# A helical minibinder against a HIT family protein

The starting design was an 84-residue minibinder that laid two helices against a HIT family protein from an Ignavibacteria bacterium. All structures and binding outcomes described here were computed, not measured.

Target sequence: MSAKEKNFCGICESIELIGKNKHRFFVAELETGYIILGDRQYFRGYTVFLCKKHVTELHLLEKNFREKYFKELCFVSEAVYNCFLPHKLNYEILGNIYPHLHCHIFPRYPDDPGFKDPVWFKVSELAKSDKHIPGEDELQFLKNILLTELEKTKGIYIVNKVRF

Starting binder: MLEVLSDREFQRLLMNFIRRVEDKYPDDLLSKVFKVLQRLWDAQREGEDVVIDEEFKEVLEELDPEDAKILMKLKEYVNAKAKQ

The two are predicted to dock like this:
């Protein structure tokens, strides 16, 4: 077992792919994090906000960075809400598999099966299948409409964005 | 007034349309649908008309009538906005 295998972080790898313009789901970079669409769009508009800092917990962030991270999370949330018009957003900061700080944003719709249940029962089922992985034309469209809403969000500062 | 969609009503109709089609049709038709949606989105932002060309016509013919009707409402909004 090599030292490289013990140091692997899937979130850092995603960030590295974004820097190489090779992350298929990348939408935009903010000052504290990266916005990607979730790879399965069953919960339409499912978005993840990756923290730039490799820390496992919110309280380990430097205070000024932490305040900005939450402010930017609110900007992302506003854009996702206005873009996809869900009834509710569910936020999940978990990380048992990849502890590197990141927040899942799941849009919820009342007419979806299991609307009143937490997303995690459906999320594990979805992980077993490629059924809800969007095709390239759908993915490009979803990224474009979310980016449009991000650019309209008052106070946001976009460092970098997906190129079409 | 009854026929005019607000920007928010357009967004709701767009999201409803996507929900109706995303698990309903084969991947090759979905690809064409999202290309047409991208055209509608770009035109709506630029204040331009969208005309029914061959690809748009193919999509309308392959969709169920109810889904095609919604797509036409989205197009009507875009063209109405372009005239403002």
């Amino acid at each position: 077992m090599s030292a490289k295998e013990k140091n692997f972080c899937g979130i850092c790898e995603s960030i590295e792919l974004i820097g190489k313009n090779k992350h298929r789901f990348f939408v935009a970079e903010l000052e504290t994090g990266y916005i990607i669409l979730g790879d399965r769009q069953y919960f339409r508009g499912y978005t993840v906000f990756l923290c730039k800092k490799h820390v496992t917990e919110l309280h380990l962030l430097e205070k000024n960075f932490r305040e900005k991270y939450f402010k930017e999370l609110c900007f992302v949330s506003e854009a996702v809400y206005n873009c996809f018009l869900p009834h509710k957003l569910n936020y999940e900061i978990l990380g048992n598999i990849y502890p590197h700080l990141h927040c899942h944003i799941f849009p919820r719709y009342p007419d979806d099966p299991g609307f009143k249940d937490p997303v995690w029962f459906k999320v594990s089922e979805l992980a077993k299948s490629d059924k809800h992985i969007p095709g390239e034309d759908e993915l490009q469209f979803l990224k474009n409409i979310l980016l449009t809403e991000l650019e309209k969000t008052k106070g946001i500062y976009i460092v970098n964005k997906v190129r079409f | 007034m009854l026929e005019v969609l607000s920007d928010r009503e357009f967004q709701r109709l767009l999201m409803n349309f996507i929900r109706r089609v995303e698990d309903k049709y084969p991947d090759d038709l979905l690809s064409k649908v999202f290309k047409v949606l991208q055209r509608l989105w770009d035109a709506q932002r630029e204040g331009e008309d969208v005309v029914i060309d061959e690809e748009f016509k193919e999509v309308l013919e392959e969709l169920d009538p109810e889904d095609a009707k919604i797509l036409m409402k989205l197009k009507e909004y875009v063209n109405a906005k372009a005239k403002q």

The binder's Leu14, Ile18, Phe34, Leu37, Gln38 and Trp41 gathered around the target's Phe141, with Trp41 also reaching Ile145 and Thr148. On the first helix, Gln11 hydrogen-bonded to the backbone of the target's Cys83, while Arg19 and Glu22 formed salt bridges with the target's Asp111 and Arg44, respectively. This design was the first lead, and each variant was built on the current lead and compared with it.

## The edge around the target's Cys83

The first variant changed glutamine 11 to alanine, lysine 35 to phenylalanine and arginine 45 to glutamine. The predicted hold on the target was much looser. Ala11 could not hydrogen-bond to the target's Cys83, Phe35 lost touch with Asp137, and Gln45 traded packing on Thr148 for a hydrogen bond to Lys152. The pose shifted, pulling the binder's Trp41 off Thr148, and new hydrogen bonds from its Arg8 evidently did not compensate.

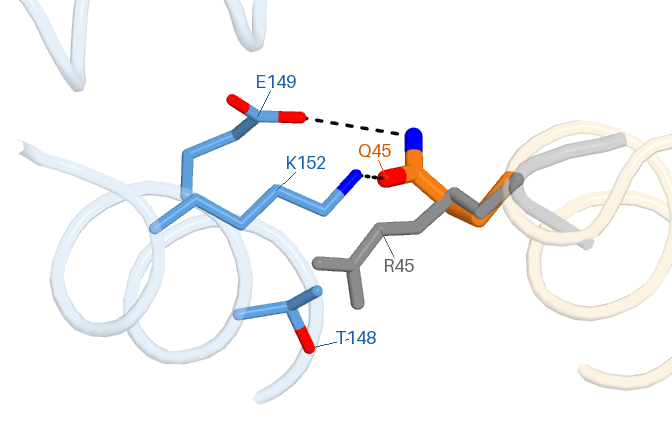
Arginine 45 to glutamine near the target's Thr148, Glu149 and Lys152, with the old binder laid onto the new pose, the old side chain gray, the new one orange and target residues blue. Dashes in these pictures mark polar contacts in a single prediction; the text goes by what most predictions agree on, which may be fewer bonds.

For glutamine 11 to arginine with lysine 35 to glutamate, the prediction was a setback. Arg11 gained a salt bridge to the target's Glu149, but moved its backbone hydrogen bond from Cys83 to Asn82 and approached the positive Lys152. Glu35 placed an acid beside the target's Asp137. Either repulsion may have contributed.

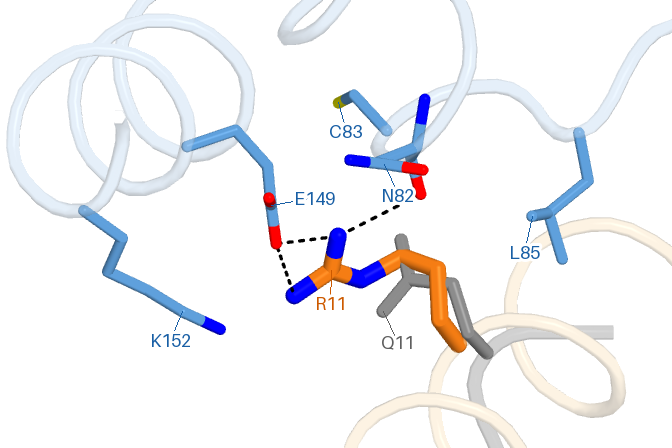
Glutamine 11 to arginine among the target's Asn82, Cys83, Leu85, Glu149 and Lys152.

After glutamine 11 to asparagine, arginine 19 to proline and phenylalanine 34 to methionine, the binder was predicted to hold about as tightly as the current lead. Asn11, another amide, kept the bond to the target's Cys83. Pro19 gave up the Asp111 salt bridge but also removed a positive charge near Arg44, and Met34 still covered Asp137 and Phe141. The pose shifted, and new contacts from the binder's Arg8 and Arg12 may have offset losses along the second helix.

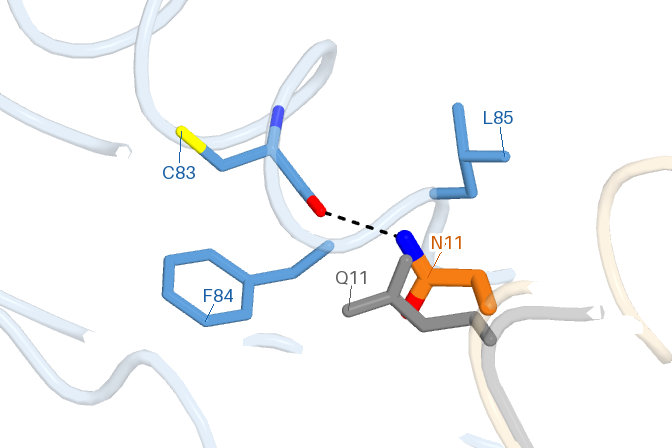
Glutamine 11 to asparagine beside the target's Cys83, Phe84 and Leu85, with the old binder laid onto the new pose.

## The target face from Asp137 to Thr148

With lysine 35 to proline, leucine 37 to isoleucine and glutamine 38 to phenylalanine, the variant showed a loss in predicted affinity. Each new side chain packed where its predecessor had, yet the binder's Ser31 and Trp41 lost their hydrogen bonds to the target's Asp137 and Thr148. Proline lacks the backbone NH that a helix relies on, so local distortion was one possible cause.

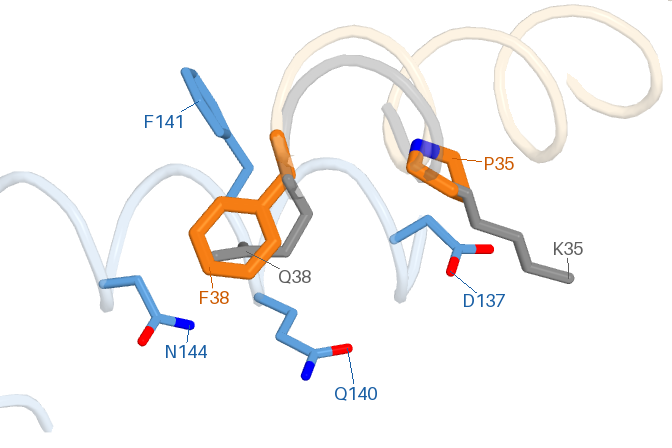
Glutamine 38 to phenylalanine and lysine 35 to proline, with the target's Asp137, Gln140, Phe141 and Asn144.

Introduced together, serine 31 to tyrosine, glutamine 38 to tyrosine and tryptophan 41 to threonine were a major setback for predicted binding. Tyr31 only grazed the target's Asp137, where serine had made a hydrogen bond. Tyr38 extended to Gln140 and Phe164, but the small Thr41 bonded to Asn144 and no longer reached Thr148. Wider contact at one position apparently could not replace what the others had lost.

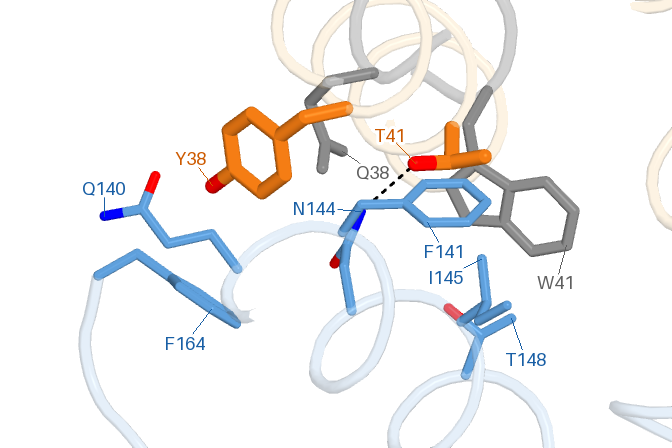
Tryptophan 41 to threonine and glutamine 38 to tyrosine, with the target's Gln140, Phe141, Asn144, Ile145, Thr148 and Phe164.

The next variant combined glutamate 22 to asparagine, serine 31 to leucine and phenylalanine 34 to isoleucine, and the computed verdict was a large loss in affinity. Asn22 lost the salt bridge to the target's Arg44, Leu31 could not hydrogen-bond to Asp137, and Ile34 retained only Phe141. The binder adopted a different pose, so these changes could not be read as purely local effects.

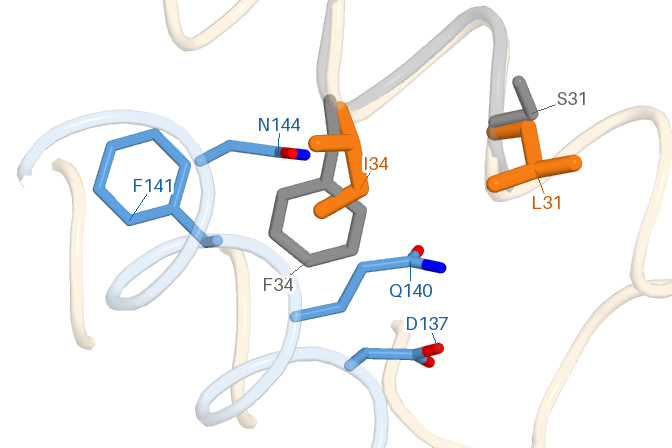
Phenylalanine 34 to isoleucine and serine 31 to leucine near the target's Asp137, Gln140, Phe141 and Asn144, with the old binder laid onto the new pose.

Changing both leucine 37 and tryptophan 41 to phenylalanine left the modelled hold neither tighter nor looser. Phe37 stayed on the target's Phe141. Phe41 lost that contact and the hydrogen bond to Thr148, but still covered Ile145 and Thr148, while the binder's Arg45 gained a salt bridge to Glu149. This suggested that a ring at position 41 mattered more than its hydrogen bond.

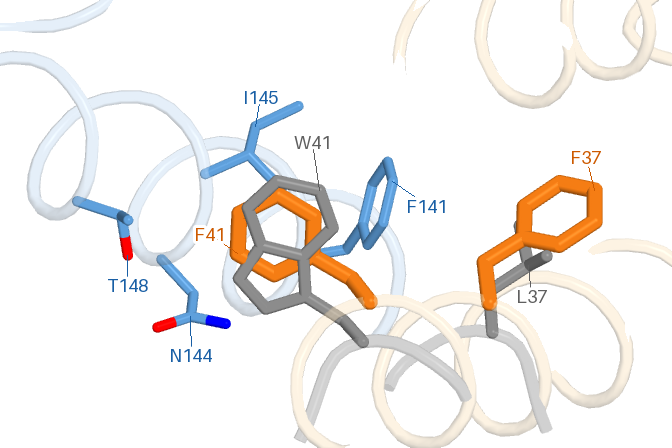
Tryptophan 41 and leucine 37 each changed to phenylalanine, against the target's Phe141, Asn144, Ile145 and Thr148.

For arginine 19 to valine, leucine 37 to phenylalanine and arginine 45 to glycine, the prediction was a severe setback. Val19 lost the salt bridge to the target's Asp111, and both Gly45 and the binder's Trp41 came away from Thr148. Phe37 had been tolerated in the preceding variant, and the Asp111 bridge had been dispensable with proline, so suspicion fell on glycine, which weakens helices. No variant isolated it.

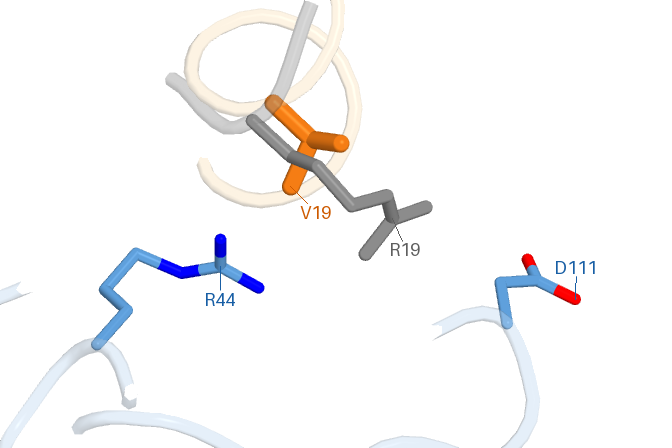
Arginine 19 to valine near the target's Arg44 and Asp111.

After lysine 35 to arginine and glutamine 38 to threonine, the binder was predicted to hold more tightly than the current lead. Lys35 had only packed on the target's Asp137, whereas Arg35 added a salt bridge, a pairing well suited to its guanidinium group. Thr38 made scant contact with Phe141 and Asn144, so the bridge was the likelier explanation, although the edits were not tested apart. Both were carried forward in the new lead.

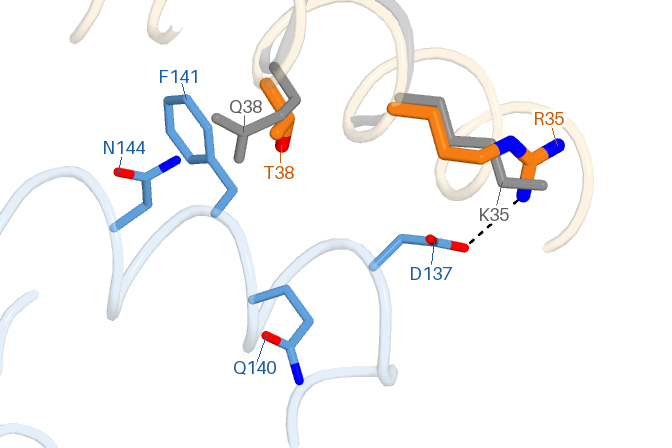
Glutamine 38 to threonine and lysine 35 to arginine, with the target's Asp137, Gln140, Phe141 and Asn144.

## The binder's first helix

With glutamine 11 to phenylalanine and arginine 12 to methionine, predicted affinity fell far below that of the current lead. Met12 packed on the target's Leu85 as arginine had. Phe11 packed on Cys83 and Ile145 but could not make the backbone hydrogen bond, and the binder's Trp41 left Thr148, perhaps disturbed by the added bulk.

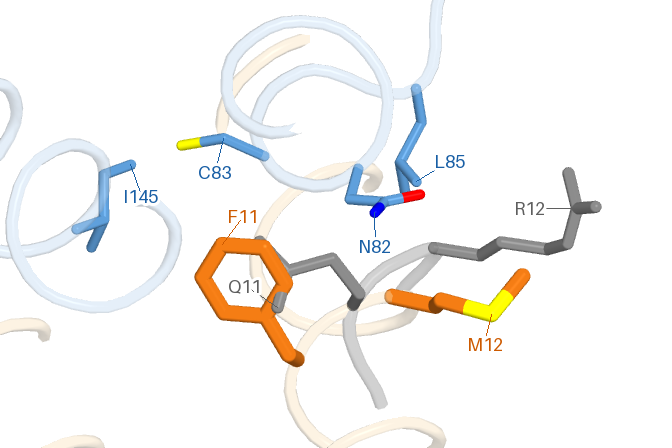
Glutamine 11 to phenylalanine and arginine 12 to methionine, with the target's Asn82, Cys83, Leu85 and Ile145.

Introduced as a pair, aspartate 7 to histidine and isoleucine 18 to valine were a large setback for computed binding. His7 brushed the target's Glu149 and Lys152, where aspartate had made no lasting contact. Val18 kept isoleucine's partners, Arg44 and Phe141, while the binder's Gln11 stopped packing on Leu85. These modest changes did not explain so large a loss.

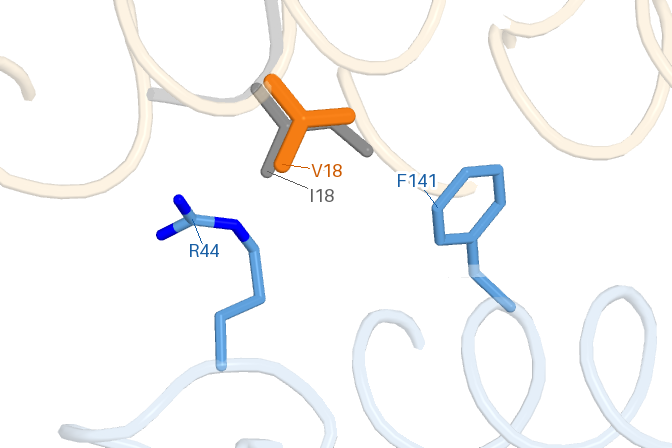
Isoleucine 18 to valine beside the target's Arg44 and Phe141.

For glutamine 11 to tryptophan, glutamate 22 to glutamine and leucine 37 to tyrosine, the forecast was a steep drop in affinity. Trp11 hydrogen-bonded to the backbone of the target's Asn82 and Cys83, and Tyr37 stayed on Phe141. However, Gln22 replaced the Arg44 salt bridge with neutral hydrogen bonds, and the binder's Trp41 lost its bond to Thr148. Keeping the Cys83 bond was evidently not enough on its own.

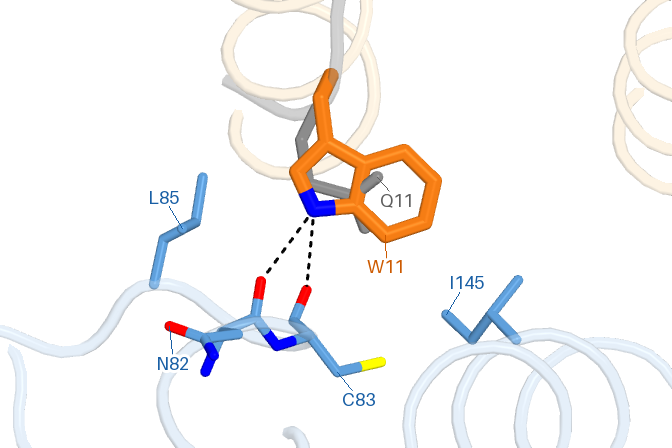
Glutamine 11 to tryptophan among the target's Asn82, Cys83, Leu85 and Ile145.

## The aromatic center and its polar rim

Changing phenylalanine 34 to tyrosine and tryptophan 41 to histidine left the predicted hold essentially unchanged. Tyr34 kept the same packing on the target's Asp137, Glu138 and Phe141. His41 still covered Ile145 and Thr148, while its hydrogen bond moved from Thr148 to Asn144. Once more, a different ring appeared to serve.

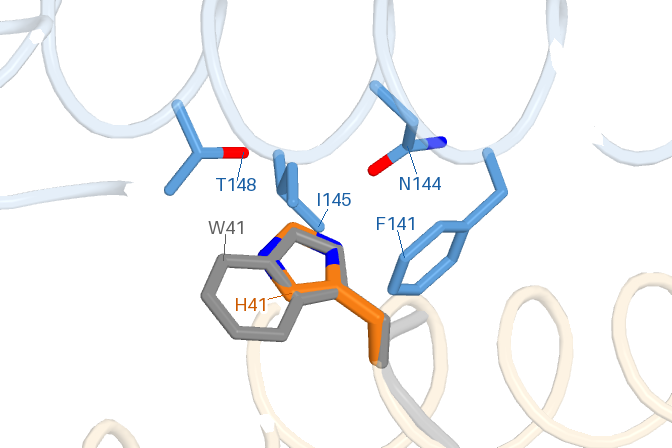
Tryptophan 41 to histidine against the target's Phe141, Asn144, Ile145 and Thr148.

For glutamate 22 to arginine, leucine 37 to isoleucine and aspartate 42 to lysine, the prediction was an improvement. Glu22 had paired with the target's Arg44. Arg22 instead formed a salt bridge with Glu138 and hydrogen-bonded to the backbone of Lys131. Ile37 remained on Phe141, and Lys42 gave up aspartate's hydrogen bond to Asn144. The binder's Met15 and Trp41 gained packing on Phe141, although Trp41 lost its bond to Thr148. The charge reversal at position 22 was a plausible contributor, but was never tested alone. All three edits entered the new lead.

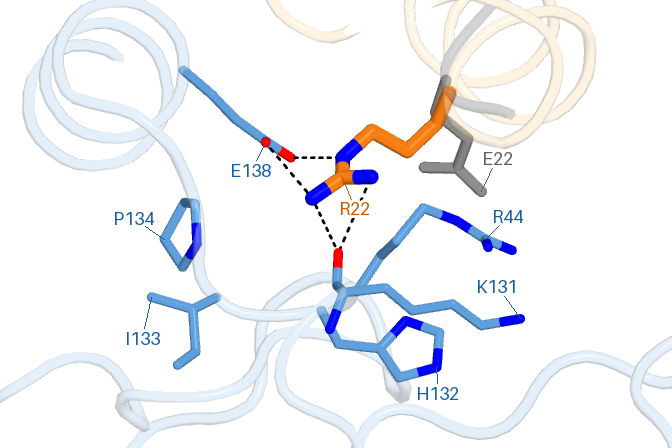
Glutamate 22 to arginine near the target's Arg44, Lys131, His132, Ile133, Pro134 and Glu138.

After arginine 12 to leucine and threonine 38 to leucine, the binder was expected to hold about as tightly as the current lead. Leu12 preserved the packing on the target's Leu85. Leu38 packed more fully on Phe141 and Asn144, but the binder's Trp41 lost contact with Phe141, so one contact may simply have replaced another. Neither edit was kept.

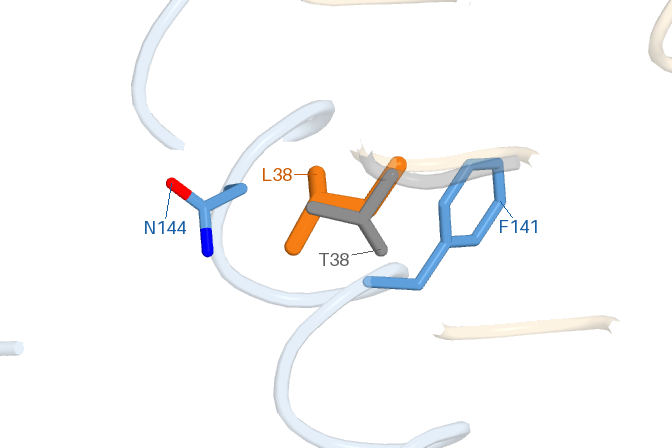
Threonine 38 to leucine beside the target's Phe141 and Asn144.

## What this target wants

The best design overall carried glutamate 22 to arginine, lysine 35 to arginine, leucine 37 to isoleucine, glutamine 38 to threonine and aspartate 42 to lysine. It was predicted to bind better than the starting design, with a confidently modelled interface.

Final binder: MLEVLSDREFQRLLMNFIRRVRDKYPDDLLSKVFRVITRLWKAQREGEDVVIDEEFKEVLEELDPEDAKILMKLKEYVNAKAKQ

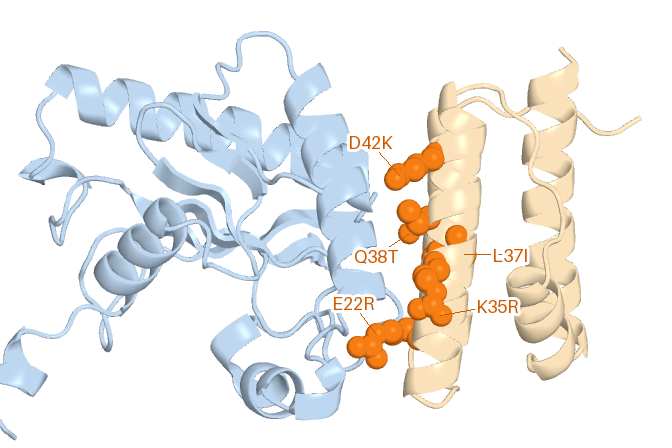
The final complex, with the target pale blue, the binder pale orange and side chains that differ from the start shown as orange spheres.

The predictions favored a hydrophobic center around the target's Phe141, supplied by binder positions 14, 15, 18, 34, 37 and 41. Position 41 did best with a ring covering the target's Ile145 and Thr148, whether tryptophan, phenylalanine or histidine. Extra bulk at position 38 brought no evident benefit.

At the rim, they favored arginines at binder positions 22 and 35, facing the target's Glu138 and Asp137. They also favored serine at 31, bonded to Asp137, and glutamine or asparagine at 11, bonded to the Cys83 backbone.

The choices to avoid appeared in variants with weaker predicted binding: alanine, arginine or aromatic residues at 11, bulky residues at 31, an acid or proline at 35, threonine at 41 and glycine at 45. Because every variant combined edits, these preferences remained inferences about individual positions.